# A minibinder at the strand edge of protease HtpX

A phenylalanine, the only aromatic residue of the site, sits midway along a short β-strand of protease HtpX. Beside this strand lie helices bearing leucine, isoleucine and methionine, and beyond its end is a loop carrying lysine, serine and arginine.

The target sequence, possibly a single domain of the protein, is: MSGAKEADPKQYRELYGIVEGLALASQIPMPKVYVIADPSPNAFATGKSRKASAIAVTTGLLAIMDRH

The starting binder, 93 residues long, is: QLSAEELAREALKQLPEQAKELAKSGDSSERAKIALIVMNIALRVLRDDDDDDDEEVTFNISIPPSPDQFLKSLIAAIKKVIKIAEAKEKKKQ

Structure prediction before any mutation:
Amino acid sequence: MSGAKEADPKQYRELYGIVEGLALASQIPMPKVYVIADPSPNAFATGKSRKASAIAVTTGLLAIMDRH
Amino acid sequence: QLSAEELAREALKQLPEQAKELAKSGDSSERAKIALIVMNIALRVLRDDDDDDDEEVTFNISIPPSPDQFLKSLIAAIKKVIKIAEAKEKKKQ
């Protein structure tokens, strides 16, 4: 069962926009963005000193963000 | 004048109060956005161009339906970031 997949920017435009805006404001390189097939709403971030960072969100979290 | 890292740490100290207000509002979409903001600030604190340590750090924030549980999750993540930031500051001194 696959867990995390790198998010397709065309499919997850709003998510990428939010992350990109935050990365610019925080003066970090755009992190890699992943999606985890999990109905529980969670967000994860991982990083190493001077190395590329990653953010992962679950599908449950994306469902919450879509409820306008 | 404060560095970008110092500004991020000051912003993190103020986030728990904003989180309390959002937890009271009951809007889960806004809580998810706050979690992403905290994650991004955490990544900024982890970025240190003087540190050759390759240690990986991971943060998690849950956005459960309960506002109280969300607040606990958010505050725990913020405290972890602040603790790491303070440890990095002491190393530089």
């Amino acid at each position: 069962m696959s867990g995390a997949k790198e998010a397709d920017p065309k499919q997850y435009r709003e998510l990428y926009g939010i992350v990109e805006g935050l990365a610019l404001a925080s003066q970090i390189p755009m992190p890699k963005v992943y999606v985890i097939a999990d109905p529980s709403p969670n967000a994860f971030a991982t990083g190493k000193s001077r190395k590329a960072s990653a953010i992962a969100v679950t599908t449950g979290l994306l469902a919450i963000m879509d409820r306008h | 004048q404060l560095s970008a890292e110092e500004l991020a740490r000051e912003a993190l100290k103020q986030l728990p109060e904003q989180a309390k207000e959002l937890a009271k509002s009951g809007d889960s979409s806004e809580r998810a956005k706050i979690a992403l903001i905290v994650m991004n600030i955490a990544l900024r604190v982890l970025r240190d161009d003087d540190d050759d340590d390759d240690e990986e750090v991971t943060f998690n924030i849950s956005i459960p339906p309960s506002p109280d549980q969300f607040l606990k999750s958010l505050i725990a993540a913020i405290k972890k970031v602040i603790k790491i930031a303070e440890a990095k500051e002491k190393k530089k001194q």

The binder lays its second helix across the target's nonpolar side chains and pairs its own strand with the one containing target Phe44. An aspartate-rich loop joins these two binder elements. All structures and binding outcomes here come from computational prediction, not from measurement. Each step mutates the parent sequence, meaning the best binder so far, and is judged against it.

## 1. Serine in place of Arg47

Serine in place of Arg47, just past the binder's second helix, gives a better predicted binder. The arginine rests against target Pro29, whereas the serine lies against target Arg50 and hydrogen-bonds to it through its own backbone. Removing a positive charge near this basic target loop may ease the approach. Ser47 enters the parent sequence.

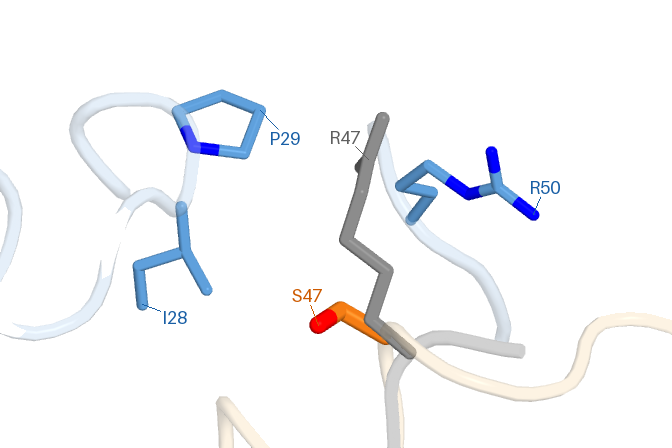
Serine (new, orange) in place of Arg47 (old, gray), with target Ile28, Pro29 and Arg50 in blue. Each close-up shows one of several predicted models, with close polar atoms joined by dashes; a bond that most other predictions lack is treated as absent in the text.

## 2. Histidine in place of Asn40, alanine in place of Val57, phenylalanine in place of Ile61

With histidine at helix position 40, and alanine and phenylalanine at strand positions 57 and 61, predicted affinity is far lower. No reliable complex emerges. In the parent, Asn40 hydrogen-bonds to target Ser26 and the Leu22 backbone, while Val57 and Ile61 pair with the target strand. The new rings may be hard to accommodate, but no mutation can be singled out, and all are dropped.

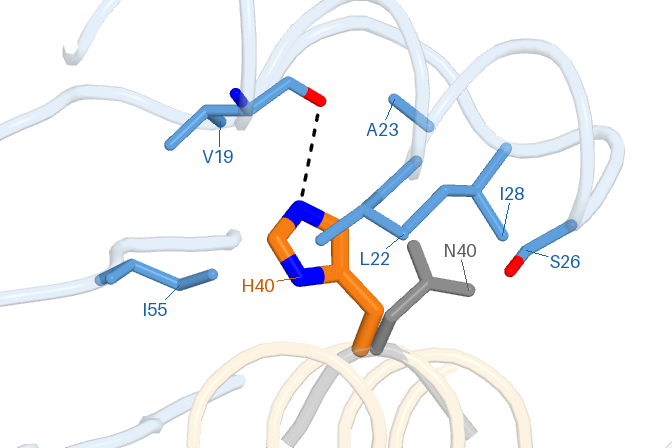
Histidine in place of Asn40, near target Leu22, Ala23 and Ser26.

## 3. Glutamine in place of Thr58

Predicted binding is weaker with glutamine in place of Thr58 on the binder's strand. Threonine nestles against target Thr46 and hydrogen-bonds to it; glutamine only grazes that residue and Ala45. A short, β-branched side chain probably suits this strand position better than a long, flexible one. Thr58 stays.

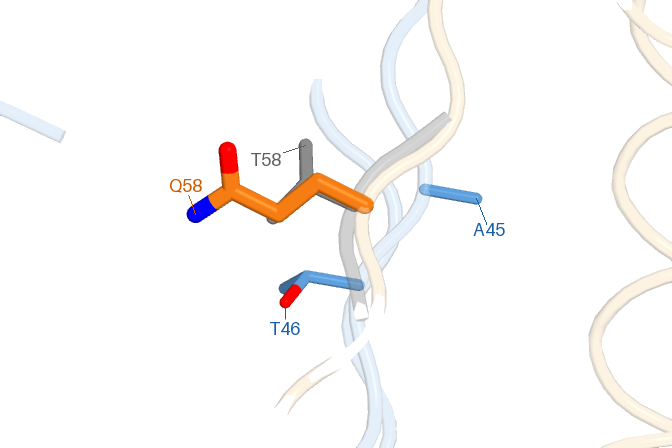
Glutamine in place of Thr58, beside target Ala45 and Thr46.

## 4. Phenylalanine in place of Met39

Phenylalanine in place of Met39, in the second helix, is predicted to be severely damaging. The mutant has no dependable docked structure. Methionine lies along target Ala43, Phe44 and Ala45, and its unbranched chain can presumably bend to fit where a rigid ring cannot. The parent keeps methionine.

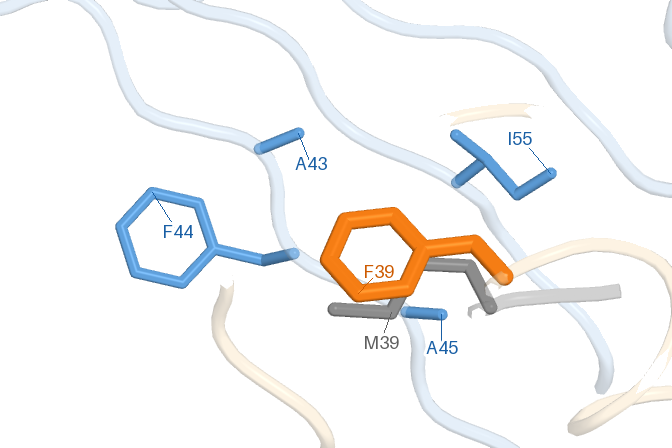
Phenylalanine in place of Met39, with target Ala43, Phe44, Ala45 and Ile55.

## 5. Serine in place of Arg44, leucine in place of Asp50, valine in place of Phe59

Serine at helix position 44, leucine at loop position 50 and valine at strand position 59 together make a poorer predicted binder. Arg44 covers target Ser26 and Ile28 and hydrogen-bonds to the Ser26 backbone, but serine scarcely reaches either. Position 50 remains peripheral, Val59 preserves the backbone pairing with target Ala45, and binder Leu43 slips off target Ser53. Losing the arginine's reach is a plausible, though unisolated, cause. The set is discarded.

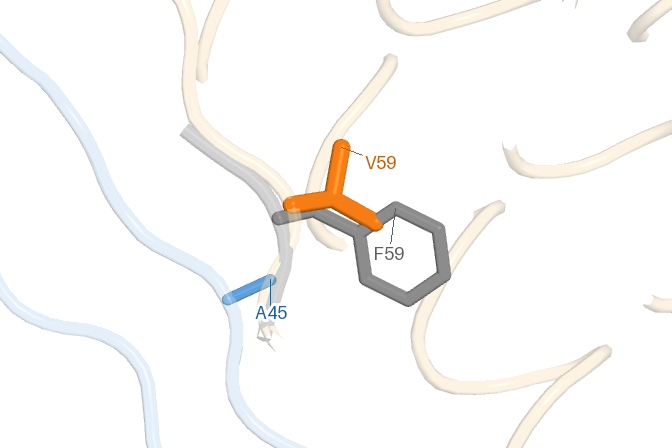
Valine in place of Phe59, opposite target Ala45.

## 6. Histidine in place of Arg44, histidine in place of Glu56, phenylalanine in place of Ile63

Histidines at positions 44 and 56, with phenylalanine at 63, leave predicted binding much weaker. The binder's placement becomes uncertain. Besides Arg44, the mutations remove residues flanking the binder's strand: Glu56 hydrogen-bonds to target Thr46 and lies against Lys48, while Ile63 fits among target Pro41, Asn42, Leu61 and Ile64. Any of these losses could matter, and the parent is unchanged.

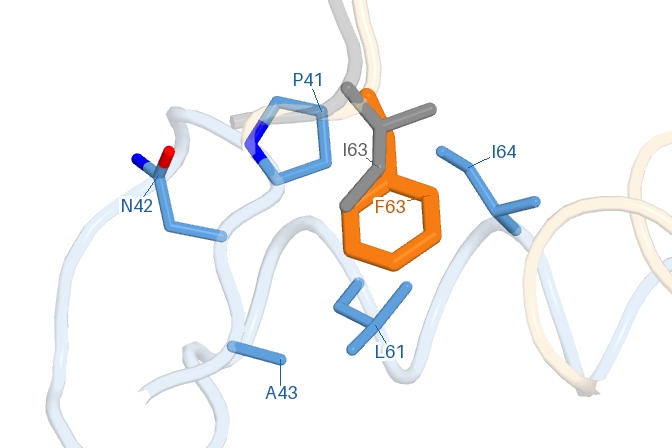
Phenylalanine in place of Ile63, among target Pro41, Asn42, Leu61 and Ile64.

## 7. Phenylalanine in place of Leu46, phenylalanine in place of Val57, glutamine in place of Thr58

Predicted affinity is lower when phenylalanines at 46 and 57 accompany glutamine at 58. Phe57 keeps its backbone bonds and spreads over target Ala45, Thr46 and Gly47. However, helix residue 46 leaves target Gly47, and both Gln58 and binder Glu56 lack the parent's hydrogen bonds to target Thr46. Glutamine is unfavorable alone in step 3, so the rings need not be responsible. None is retained.

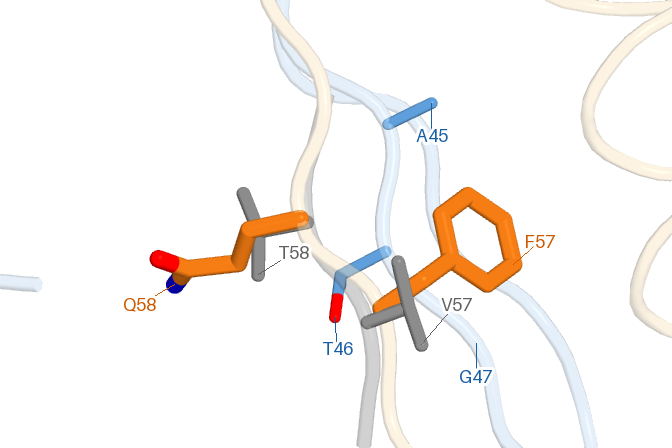
Phenylalanine in place of Val57 and glutamine in place of Thr58, along target Ala45, Thr46 and Gly47.

## 8. Arginine in place of Leu36, asparagine in place of Ser47

Arginine at helix position 36, combined with asparagine at loop position 47, yields a far poorer predicted binder. No trustworthy arrangement of the chains is found. Leu36 leans on target Met65, and a charge on this nonpolar surface would be costly to desolvate, although disturbing the contact of Ser47 with target Arg50 may contribute. Both mutations are set aside.

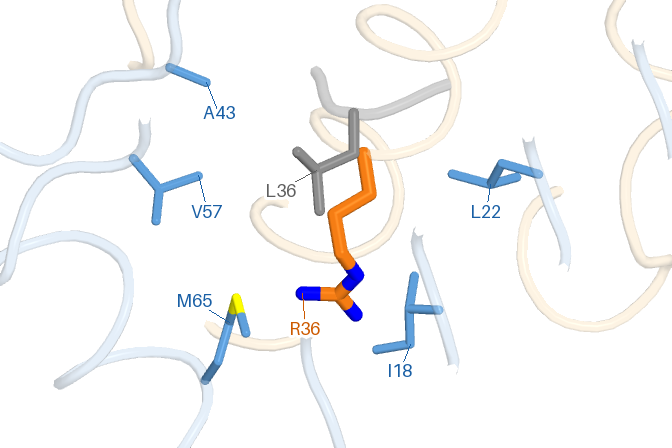
Arginine in place of Leu36, near target Ile18, Leu22 and Met65.

## 9. Glutamate in place of Asp27

Glutamate in place of Asp27, in the loop before the second helix, is predicted to be advantageous. Neither residue touches the target consistently and the charge is the same, so the contacts do not explain the gain. Glu27 is carried forward.

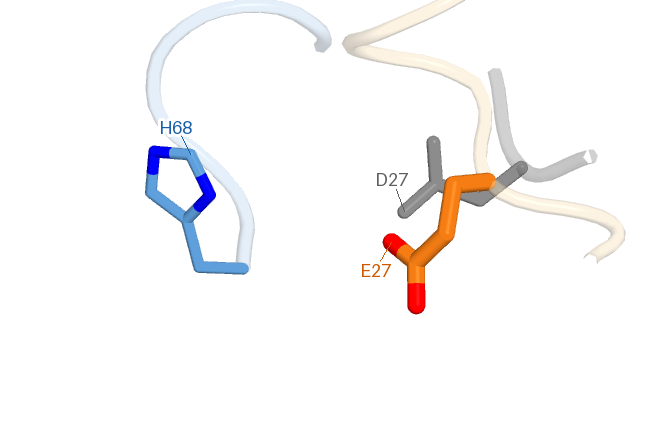
Glutamate in place of Asp27, with target His68.

## 10. Lysine in place of Ser29, arginine in place of Asn60

With lysine at helix position 29 and arginine at strand position 60, predicted binding is stronger. Lys29 maintains contact with target Met65 and adds a hydrogen bond to the Arg67 backbone. Arg60 still lies on target Phe44, but bonds to Asn42 instead of the Ala43 backbone. Binder Ser47 meanwhile loses its packing against target Arg50. Both long side chains can offer a nonpolar stem and a polar tip, which may explain their joint benefit. Both join the parent sequence.

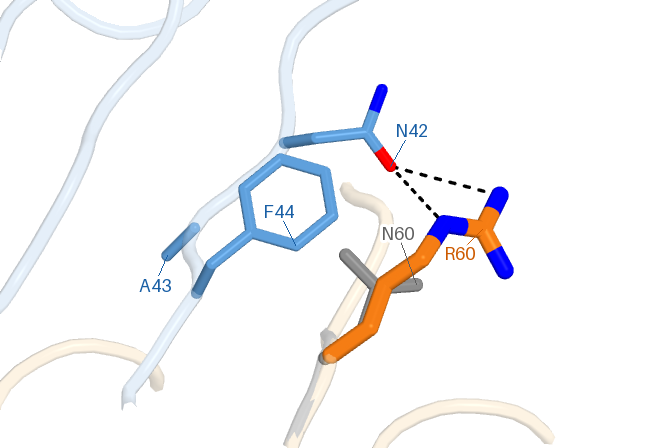
Arginine in place of Asn60, beside target Asn42, Ala43 and Phe44.

## 11. Isoleucine in place of Asn40

Isoleucine in place of Asn40, in the middle of the second helix, leaves predicted affinity essentially unchanged. Hydrogen bonds to target Ser26 and the Leu22 backbone give way to nonpolar contact with Leu22, Ile28 and Ile55. Elsewhere, binder Ser47 regains target Arg50 and binder Phe59 settles on target Ala45, while binder Lys29 loses its hydrogen bond. Gains and losses seem to cancel, and the parent keeps asparagine.

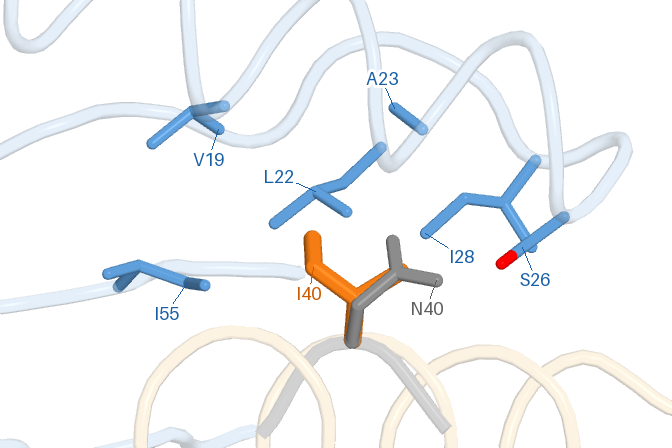
Isoleucine in place of Asn40, among target Leu22, Ser26, Ile28 and Ile55.

## 12. Arginine in place of Ser28, methionine in place of Leu43, glutamate in place of Arg44

Arginine at 28, methionine at 43 and glutamate at 44, all in the second helix, are together predicted to be highly damaging. Arg28 still touches target Ile64 but brings its charge close to target Arg67, and binder Lys29 loses its bond to that residue. Met43 misses target Ile55, which leucine reaches. Glu44 keeps target Ile28 but gives up Ser26. Repulsion and looser packing may both contribute, and the parent stands.

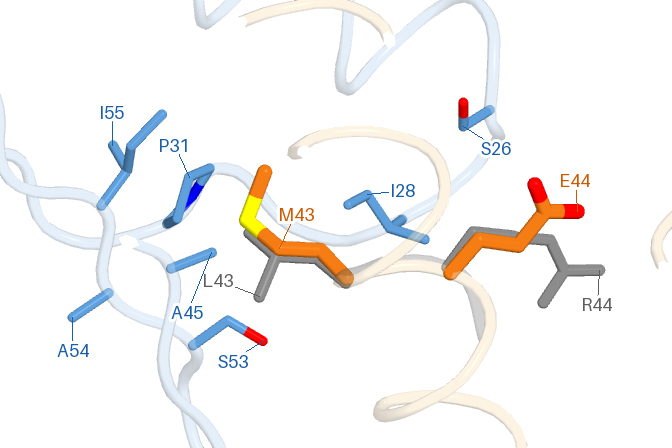
Methionine in place of Leu43 and glutamate in place of Arg44, near target Ser26, Ile28, Pro31 and Ile55.

## 13. Tryptophan in place of Ala32

Predicted affinity falls steeply with tryptophan in place of Ala32 in the second helix. The complex can no longer be modelled with confidence. Alanine's methyl group sits against target Leu61 and Met65, where there is probably no room for an indole ring. Ala32 remains.

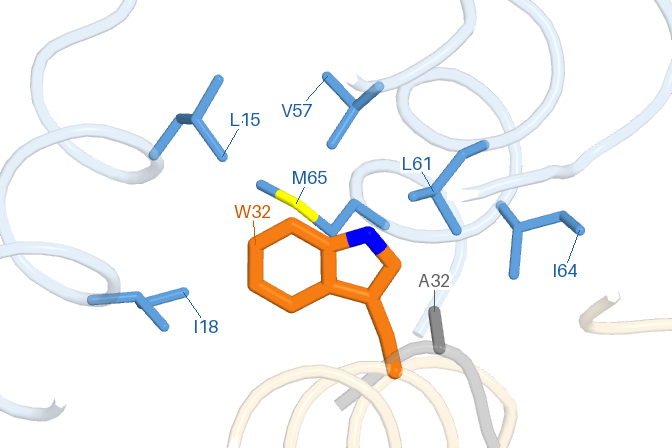
Tryptophan in place of Ala32, facing target Leu61, Ile64 and Met65.

## 14. Isoleucine in place of Asn40, proline in place of Asp49

Isoleucine at 40, paired with proline at 49 in the acidic loop, is predicted to be tolerated, with no clear gain. Ile40 again meets target Leu22, Ile28 and Ile55, and binder Lys29 again loses its hydrogen bond. Proline, like the aspartate, merely brushes target Arg50, consistent with its having little effect. The pair is not adopted at this step.

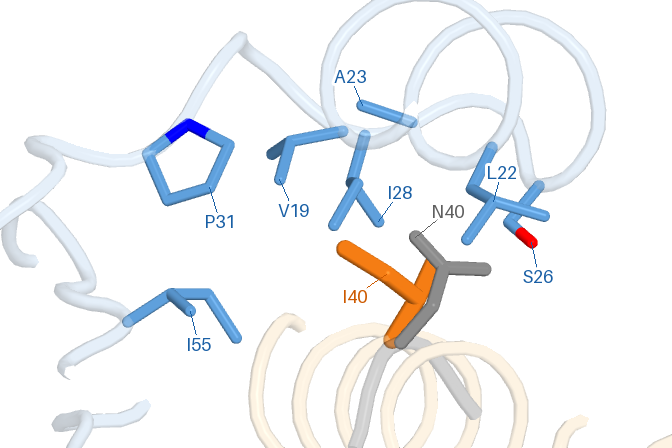
Isoleucine in place of Asn40, with target Leu22, Ile28, Pro31 and Ile55.

## 15. Isoleucine in place of Asn40, proline in place of Asp49, lysine in place of Val57

Isoleucine at 40 and proline at 49, now with lysine at strand position 57, produce a better predicted binder. Only the lysine distinguishes this from step 14, so it tips the balance in this background. Yet it makes the same backbone bonds to target Thr46 and Gly47 as valine, suggesting an indirect effect.

Nearby, binder Leu46 gains contact with target Lys48, binder Asp48 pairs its backbone with target Ser49, and binder Asp51 rests on that serine, although binder Thr58 stops packing against target Thr46. The lysine may help organize the binder's acidic loop. All three mutations enter the parent sequence.

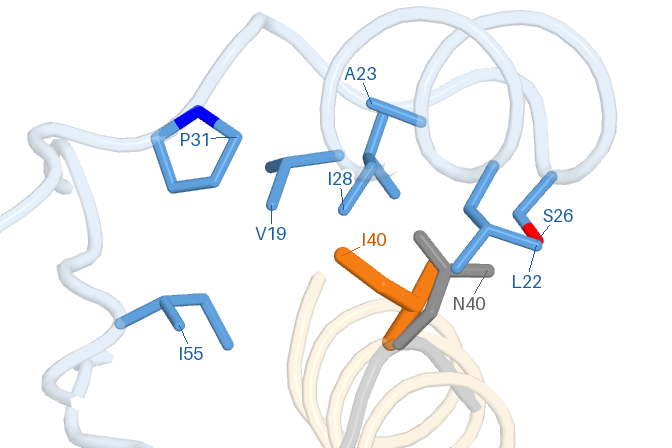
Isoleucine in place of Asn40, surrounded by target Val19, Leu22, Ile28 and Ile55.

## 16. Alanine in place of Ser28, leucine in place of Phe59

Alanine at helix position 28 and leucine at strand position 59 weaken predicted binding. Ala28 makes only glancing contact with target Ile64. Leu59 keeps its backbone bond to target Ala45 but lacks the ring's packing there. Binder Leu46 shifts from target Gly47 and Lys48 toward Ala45, and the backbone pairing of binder Asp48 with target Ser49 disappears. Neither mutation is kept.

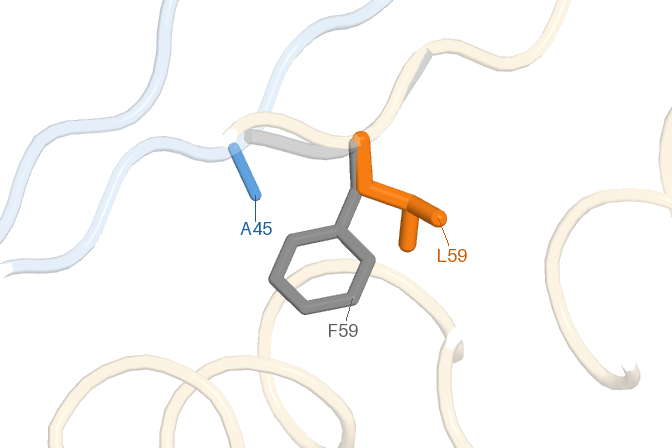
Leucine in place of Phe59, next to target Ala45.

## 17. Leucine in place of Phe59

Leucine in place of Phe59, on its own, also gives a poorer predicted binder. It therefore suffices to account for the decline in step 16. Packing on target Ala45 is again lost and binder Leu46 shifts as before, while binder Ser28 leaves target Ile64. The ring probably fills space between the binder's strand and helix that a smaller residue cannot, a reading that also fits valine in step 5. Phe59 stays.

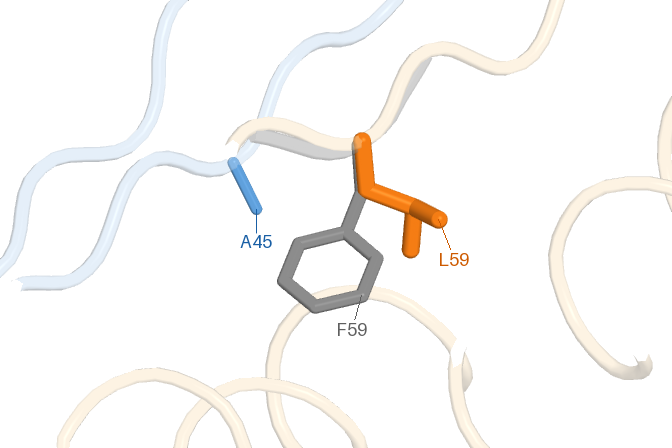
Leucine in place of Phe59 as a single mutation, with target Ala45.

## 18. Valine in place of Asp50

Predicted affinity is about the same with valine in place of Asp50 in the acidic loop. Aspartate has no lasting target contact, and valine only skims target Ser49. Neighboring contacts reshuffle, with binder Pro49 gaining target Arg50 and binder Asp51 leaving target Ser49, as might be expected of a flexible loop. The parent is retained.

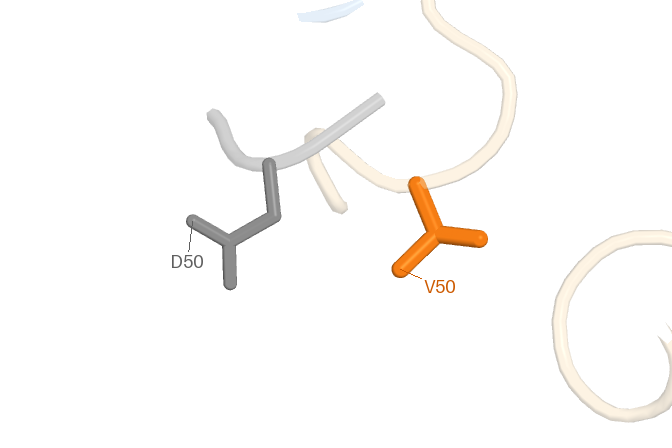
Valine in place of Asp50, with the old binder overlaid on the new pose and no target residue near enough to draw.

## What the target asks of a binder

The best design overall comes from step 15 and carries Glu27, Lys29, Ile40, Ser47, Pro49, Lys57 and Arg60. It is a far better predicted binder than the starting design, and its interface is modelled with confidence.

Its sequence is: QLSAEELAREALKQLPEQAKELAKSGESKERAKIALIVMIIALRVLSDPDDDDDEEKTFRISIPPSPDQFLKSLIAAIKKVIKIAEAKEKKKQ

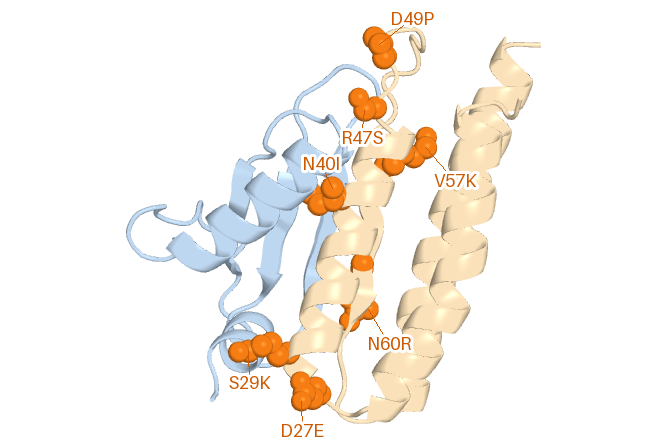
The final complex, with the target in pale blue, the binder in pale orange and the side chains that differ from the start as orange spheres.

The predictions favor a closely fitted helix on the target's nonpolar surface. Binder position 32 appears to need a small side chain against target Leu61 and Met65, and position 39 a flexible one along the target strand. Position 40 accepts either asparagine's hydrogen bonds or isoleucine's packing. Leu36, Leu43 and Arg44 are worth keeping, although they are only ever replaced alongside other residues.

The predictions also favor backbone pairing from binder positions 57, 59, 61 and 63 to the target stretch between Pro41 and Gly47. Here the binder does better with threonine than glutamine at 58, and with phenylalanine than leucine at 59. Lysine at 57 helps in the presence of Ile40 and Pro49, while Arg60, over target Phe44, and Lys29, over target Met65, help as a pair. In the binder's loops, serine is preferred to arginine at 47 and glutamate to aspartate at 27, while positions 49 and 50 appear permissive.

The clearest things to avoid are bulky rings at binder positions 32 and 39 and a smaller side chain at 59. On the less direct evidence of combined mutations, the predictions also disfavor arginine at 36, on the nonpolar surface, and at 28, close to target Arg67.